# Minibinder design against a DUF6265 domain-containing protein

The target is a DUF6265 domain-containing protein from Flavobacteriia, and the sequence used may represent just one domain of it. The binding site lies mainly on its β-strands and their connecting loops, with a mix of aromatic, aliphatic and charged side chains.

Target sequence: MKSILLIVVALLFLSCKNETGDTTNFSWLSGSWSRVEEAGENKTYEKWIPTINGNYNGHGFTLHKKDTVFEEFLSIKPLSKLSKGKESSWVLKVTGVNEEPTIFNIEDTTVNSFTAVNLENEFPTHIRYSYKNDTLKALVSNDSLQIDFKFIKQ

Starting binder: DEKELQEKYRRVRRILMRLLKRLKERRERGGHHHHGHDEAHLDALIAKVQKVLEAFQFAPRSGKPKTKKQLKYVEELIEEALEVIEEVIEALAQ

Here is the predicted structure of the unmutated complex.
Amino acid sequence: MKSILLIVVALLFLSCKNETGDTTNFSWLSGSWSRVEEAGENKTYEKWIPTINGNYNGHGFTLHKKDTVFEEFLSIKPLSKLSKGKESSWVLKVTGVNEEPTIFNIEDTTVNSFTAVNLENEFPTHIRYSYKNDTLKALVSNDSLQIDFKFIKQ
Amino acid sequence: DEKELQEKYRRVRRILMRLLKRLKERRERGGHHHHGHDEAHLDALIAKVQKVLEAFQFAPRSGKPKTKKQLKYVEELIEEALEVIEEVIEALAQ
């Protein structure tokens, strides 16, 4: 009995210490976020929740004088069986912006950041999400324009 | 109609992005003449175009405006953008 308890405790301890960063690659994104340093009367929000399958769903929207003037739905999920991006197994899918979904290949993933790339898109071609010091940043860009979003938790 | 407004929005945004690129290219070449007045004017135009483009990023790309307020908001953005486009074209033509 005592030997079994020690093994179970050791396994739990090792599991906590030895868990990989795979879930932490996107888990830092989870929460309800409010944009700060936003000029004018616009208020921008982004919400991310994990799914049962280990994916992530996002919802971004902007209010202008209490009316919704921008809204998009996002998901982070595995690429299908055959990937066009050799190194990435994840995509960012954006819907509600264009008539068709926009797919970005996720690249350069770290423990607290990633870059989503679609060079066929007019704008944006790059979306970089990063988390540092309780701040979620999204940099939305192409070769001509960069828009920096700085979010804090609600 | 909503489709016509969306097409106009996309066209105006594309023009603004092209003008922004041209402004930045002229700003970089102006280094030979490198005097603050001309550079300050170009910097002001770049900032103005960027501000309008940021507002266009959040205009109804996610779907169609459903209320008269949302339609009016997009129409006002387009009007502002056209004024900025005229100003930039004049500046680039000298």

The 94-residue binder meets this site with three helices and the loop between helices 2 and 3. Each mutant is made from, and compared with, the parent sequence, meaning the best design so far. All structures and outcomes here come from computation, and no affinity has been measured.

## 1. Q57R

Binder Q57, in the loop, rests against target F123 and I147. With arginine there, computed binding is essentially unchanged, and the parent sequence stays. R57 keeps target I147, exchanges F123 for F70 and F149, and forms a salt bridge with E72. The gains may simply offset the lost packing.

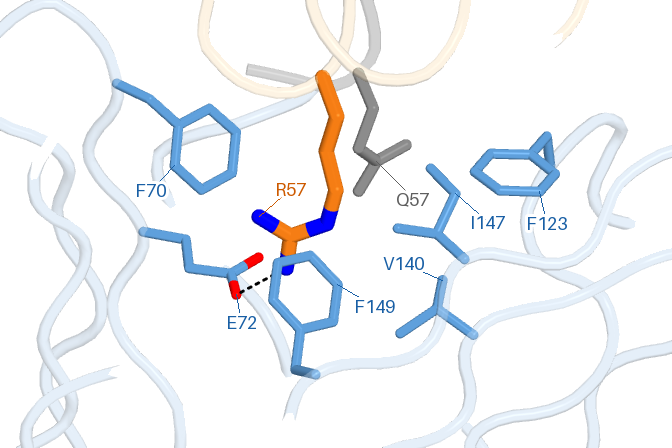
Q57R near target F70, E72, F123, I147 and F149, with the old side chain gray, the new one orange and target residues blue. Throughout, dashed lines are the polar contacts of just the one model drawn; the text counts only contacts that most of the models share.

## 2. M17A

On binder helix 1, M17 lies against target E122 and F123. Shortening it to alanine sends computed binding down, and the replacement is dropped. The mutant cannot be placed reliably on the target. A methyl group is probably too short to cover this patch.

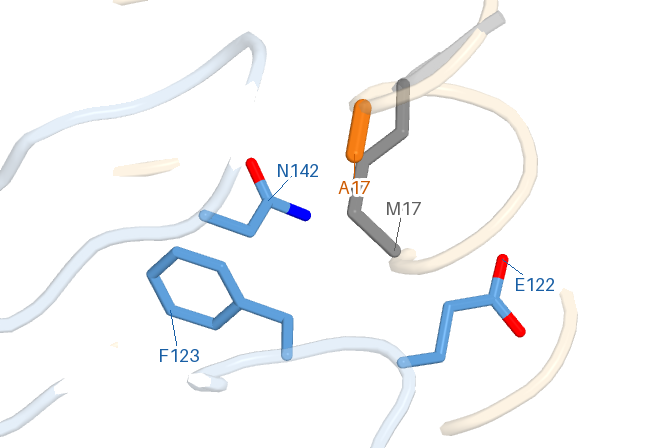
M17A beside target E122, F123 and N142.

## 3. R13H

Binder R13, also on helix 1, only grazes target E122. Computed binding goes down with histidine, so arginine stays. The binding geometry becomes uncertain. Such a light contact explains little, although a long, positive side chain may suit the nearby glutamate better than a short, mostly neutral ring.

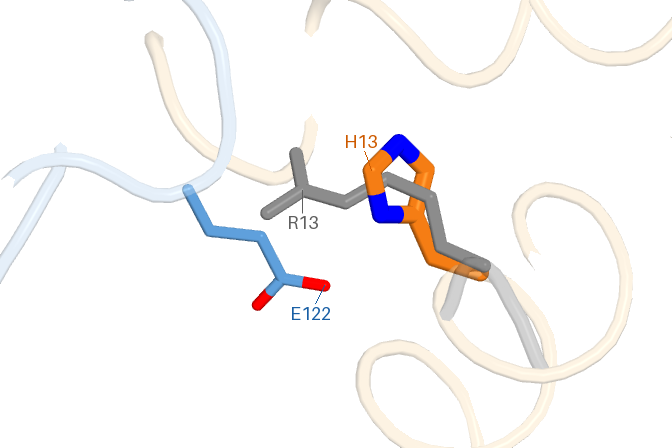
R13H beside target E122.

## 4. F58L

In the binder loop, F58 sits against target F70 and F149. Leucine makes computed binding go up, and this mutant becomes the parent sequence. L58 merely brushes target N42, T62 and F70, while binder K66 gains contact with target V97. Since position 58 itself packs less, the benefit may come from giving the loop room to settle.

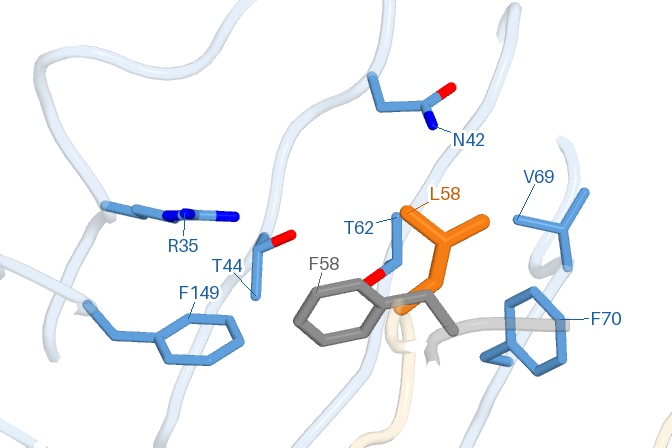
F58L among target N42, T62, F70 and F149.

## 5. E54R

Binder E54, on helix 2, contacts target I147 in the current parent sequence. Reversing its charge leaves computed binding about level, and the replacement is not kept. R54 retains I147 and hydrogen-bonds to the backbone of target Q146, while binder R13 and M17 gain contacts with target F123 and L145, respectively. The position appears to tolerate either charge on a long side chain.

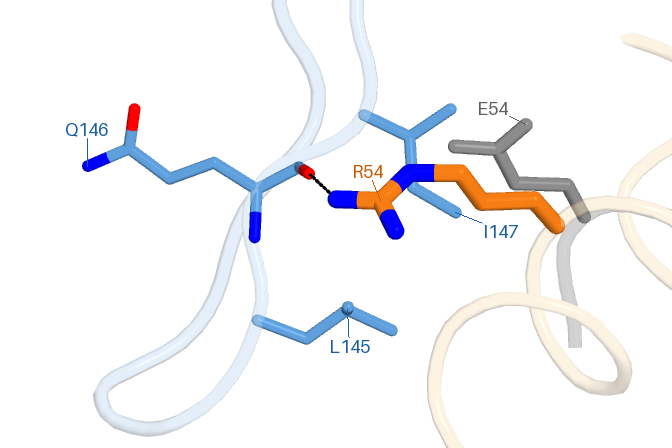
E54R beside target L145, Q146 and I147.

## 6. L53I and P60A

Binder L53, on helix 2, touches target L145, and binder P60, in the loop, touches target V140. Together these replacements take computed binding sharply down, and both are discarded. No dependable arrangement of the complex emerges. Branched isoleucine may fit the helix poorly, or losing proline may loosen the loop, but the pair does not separate these possibilities.

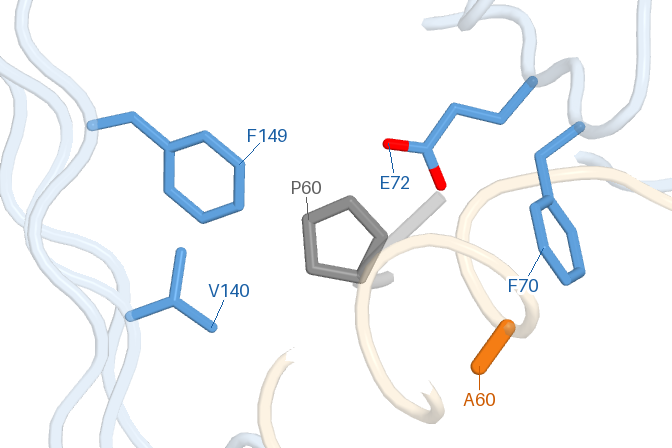
P60A near target F70, V140 and F149, with the mutant laid onto the earlier design's pose.

## 7. K21I

Binder K21, on helix 1, makes only glancing contact with target S144. Computed binding goes down with isoleucine, and lysine is retained. The mutant's position on the target is unclear. The old contact hardly accounts for this, though a branched hydrophobe may be ill suited to this polar edge.

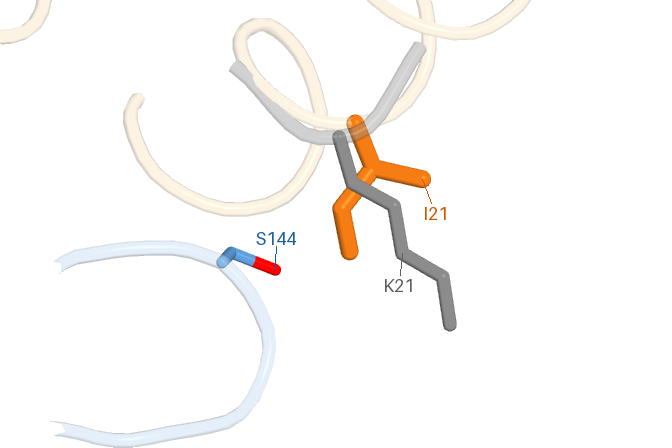
K21I beside target S144.

## 8. L53F and A59G

Binder L53 leans on target L145, while binder A59, in the loop, just reaches target F70. Computed binding goes up for this pair, and both enter the parent sequence.

The binder shifts, and F53 spans target F123, L145 and I147, while G59 lightly touches target F70, E72 and F149. Binder R13 gains a hydrogen bond to the target F123 backbone, and binder M17 and K21 pack against target L145 and S144, respectively. Binder Q70 loses its hold on target T68. The ring plausibly covers the hydrophobic patch better and glycine may let the loop adjust, but neither can be credited alone.

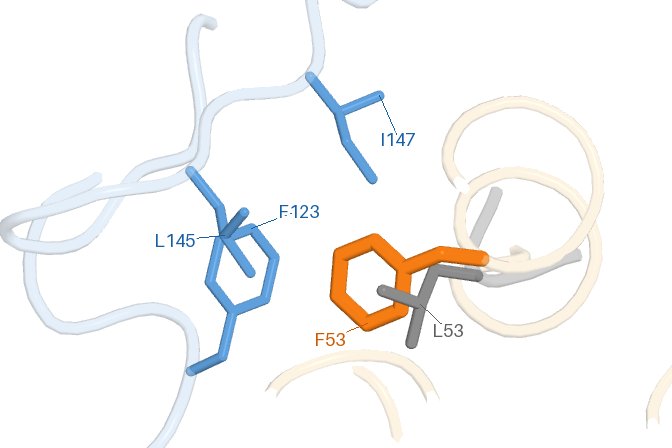
L53F beside target F123, L145 and I147.

## 9. M17L

Binder M17 now contacts target E122, F123 and L145. With leucine, computed binding goes up, and the replacement is carried forward. L17 keeps target E122 and F123 but leaves L145. Binder Q50 picks up target L145 while losing a hydrogen bond to the Q146 backbone. Binder R18 forms a salt bridge with target E122, and binder L58 settles against target T62. Leucine probably supplies the bulk that alanine lacks, with less flexibility than methionine.

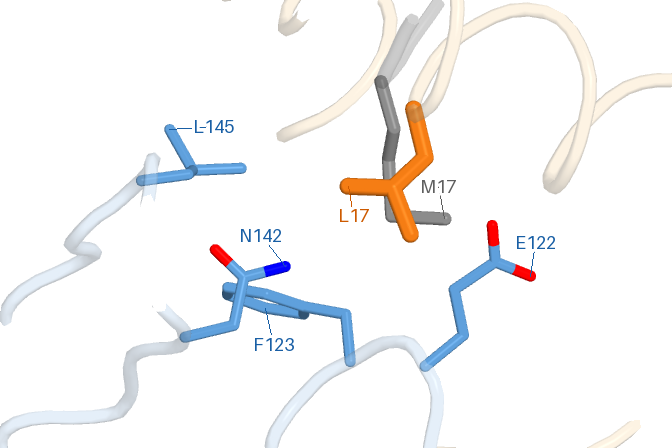
M17L beside target E122, F123 and L145.

## 10. G63H

Binder G63, in the loop, skims target V97 and N98. Histidine makes no appreciable difference to computed binding, so glycine remains. H63 lies against target F70, and binder K66 gains a hydrogen bond to the target G96 backbone. There seems to be room for a side chain here, but little reward for this one.

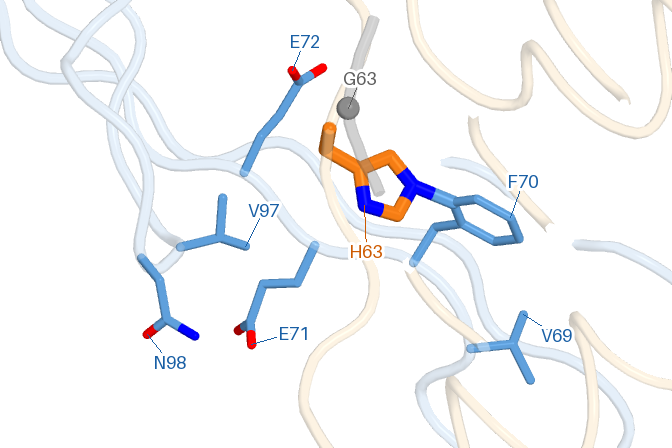
G63H near target F70, V97 and N98.

## 11. K66R

The loop residue K66 of the binder rests on target V97. Computed binding holds steady with arginine, and the parent sequence is unchanged. R66 touches target G96 as well as V97. Both side chains are long and positive, so they probably do the same job.

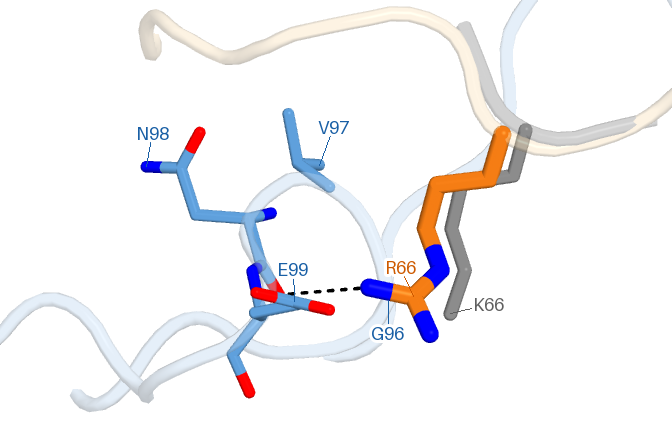
K66R beside target G96 and V97.

## 12. F53W and Q57K

Binder F53 covers target F123, L145 and I147, and binder Q57 shares F123 and I147. Computed binding goes a long way down, and neither replacement is kept. The prediction yields no trustworthy placement. Arginine is tolerated at position 57 in mutant 1, which casts some suspicion on the bulky tryptophan, but lysine could also contribute.

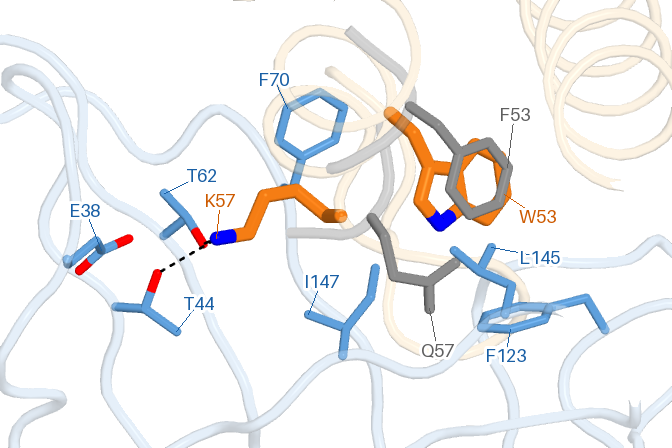
F53W and Q57K near target F70, F123, L145 and I147.

## 13. Y73I

On binder helix 3, Y73 hydrogen-bonds to target N42 and lies against target H64 and V69. Isoleucine drives computed binding steeply down, so tyrosine stays. I73 retains only H64. The likely cause is that it has neither the ring's reach toward V69 nor a hydroxyl for N42.

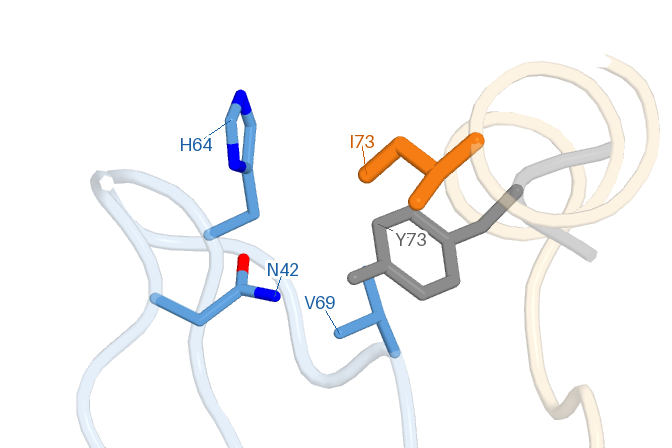
Y73I beside target N42, H64 and V69.

## 14. Q50M and F53Y

Binder Q50, on helix 2, touches target L145, and binder F53 contacts target F123, L145 and I147. Computed binding goes down substantially, and the pair is set aside. Both new side chains keep the same partners, and binder L58 even gains a backbone hydrogen bond with target T62, so the contacts do not explain the loss. Burying tyrosine's hydroxyl could be costly, but methionine may also be responsible.

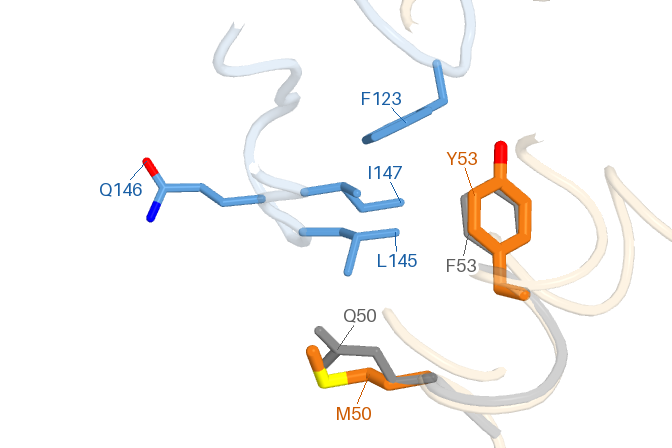
Q50M and F53Y beside target F123, L145 and I147.

## 15. V74F

Binder V74, on helix 3, has no consistent contact with the target. Phenylalanine brings computed binding up, and the mutant becomes the parent sequence. F74 only grazes target V69, which is too little to explain the gain. The ring might instead steady the binder's own packing next to Y73.

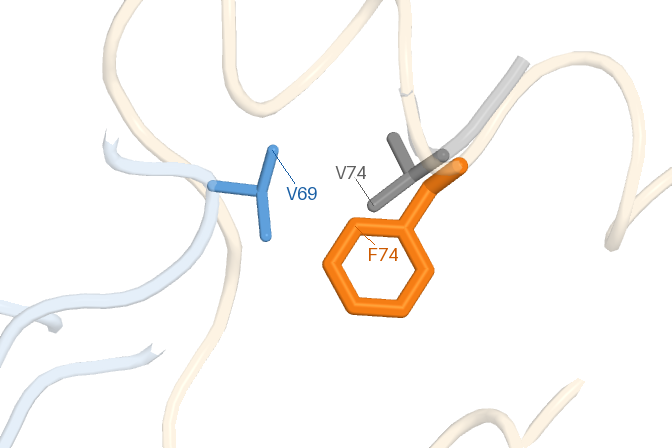
V74F near target V69.

## 16. Q57F and Q70N

Binder Q57 touches target F123 and I147, and binder Q70, on helix 3, touches target V69. With both replaced, computed binding goes down, and the glutamines stay.

F57 adds target P124 and V140, while N70 keeps target V69 and hydrogen-bonds to the T68 backbone. Binder Y9, R18 and P60 also gain packing. However, binder R13 loses its hydrogen bond to target F123, and binder R14 and K66 stop packing against target E122 and V97, respectively. These losses may outweigh the gains, though neither replacement is tested alone.

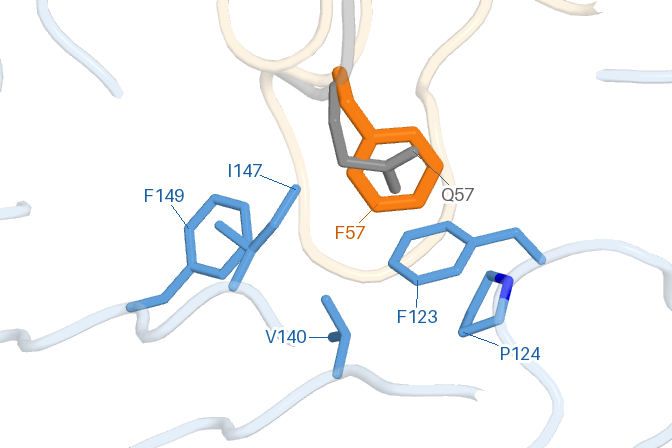
Q57F among target F123, P124, V140 and I147.

## 17. L71R

Binder L71, on helix 3, makes no lasting target contact. Computed binding goes down heavily with arginine, and leucine is retained. R71 does not engage the target either. Binder Q70 gains a hydrogen bond to the target T68 backbone, but binder P60 leaves target A138 and F149, and binder R61 loses its salt bridge with target E46. The charge may disrupt internal packing that positions the loop.

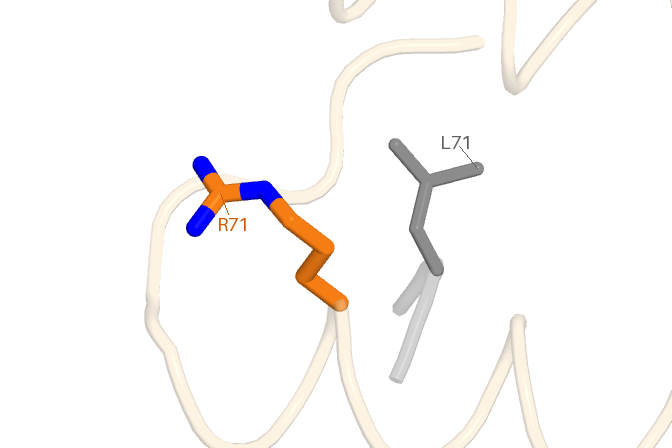
L71R, with no target residue close enough to be drawn.

## What the predictions favor

The best design is mutant 15, carrying M17L, L53F, F58L, A59G and V74F. Its computed binding is far above the starting binder's, and its interface is predicted with confidence.

Final binder: DEKELQEKYRRVRRILLRLLKRLKERRERGGHHHHGHDEAHLDALIAKVQKVFEAFQLGPRSGKPKTKKQLKYFEELIEEALEVIEEVIEALAQ

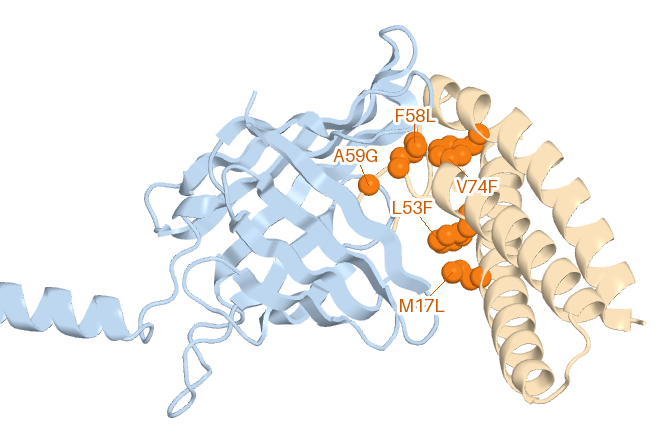
The final complex, with the target pale blue, the binder pale orange and side chains that differ from the start as orange spheres.

Around target F123, L145 and I147, the predictions favor hydrophobic cover from binder L17, L20 and F53, although F53 is only tested alongside G59. Long, positive side chains border this patch: binder R13 hydrogen-bonds to the target F123 backbone, R18 pairs with target E122, and K21 and K24 meet target S144.

In the binder loop, leucine is preferred to phenylalanine at 58, and P60 rests on target A138 and F149. Binder R61, never replaced, appears to be an anchor. It forms salt bridges with target E46 and E72, hydrogen-bonds to Y129 and packs against L74, V94, F104 and I127. On binder helix 3, the predictions favor tyrosine at 73 for target N42, H64 and V69, with leucine at 71 and phenylalanine at 74 as likely internal supports.

Binder positions 54 and 66 accept arginine, and 63 accepts histidine, without predicted gain. The replacements to avoid are alanine at 17, histidine at 13, isoleucine at 21 or 73, and arginine at 71. Isoleucine, tryptophan and tyrosine at 53 are suspect, though each appears only in a pair. Extra contacts alone do not reliably raise computed binding to this target.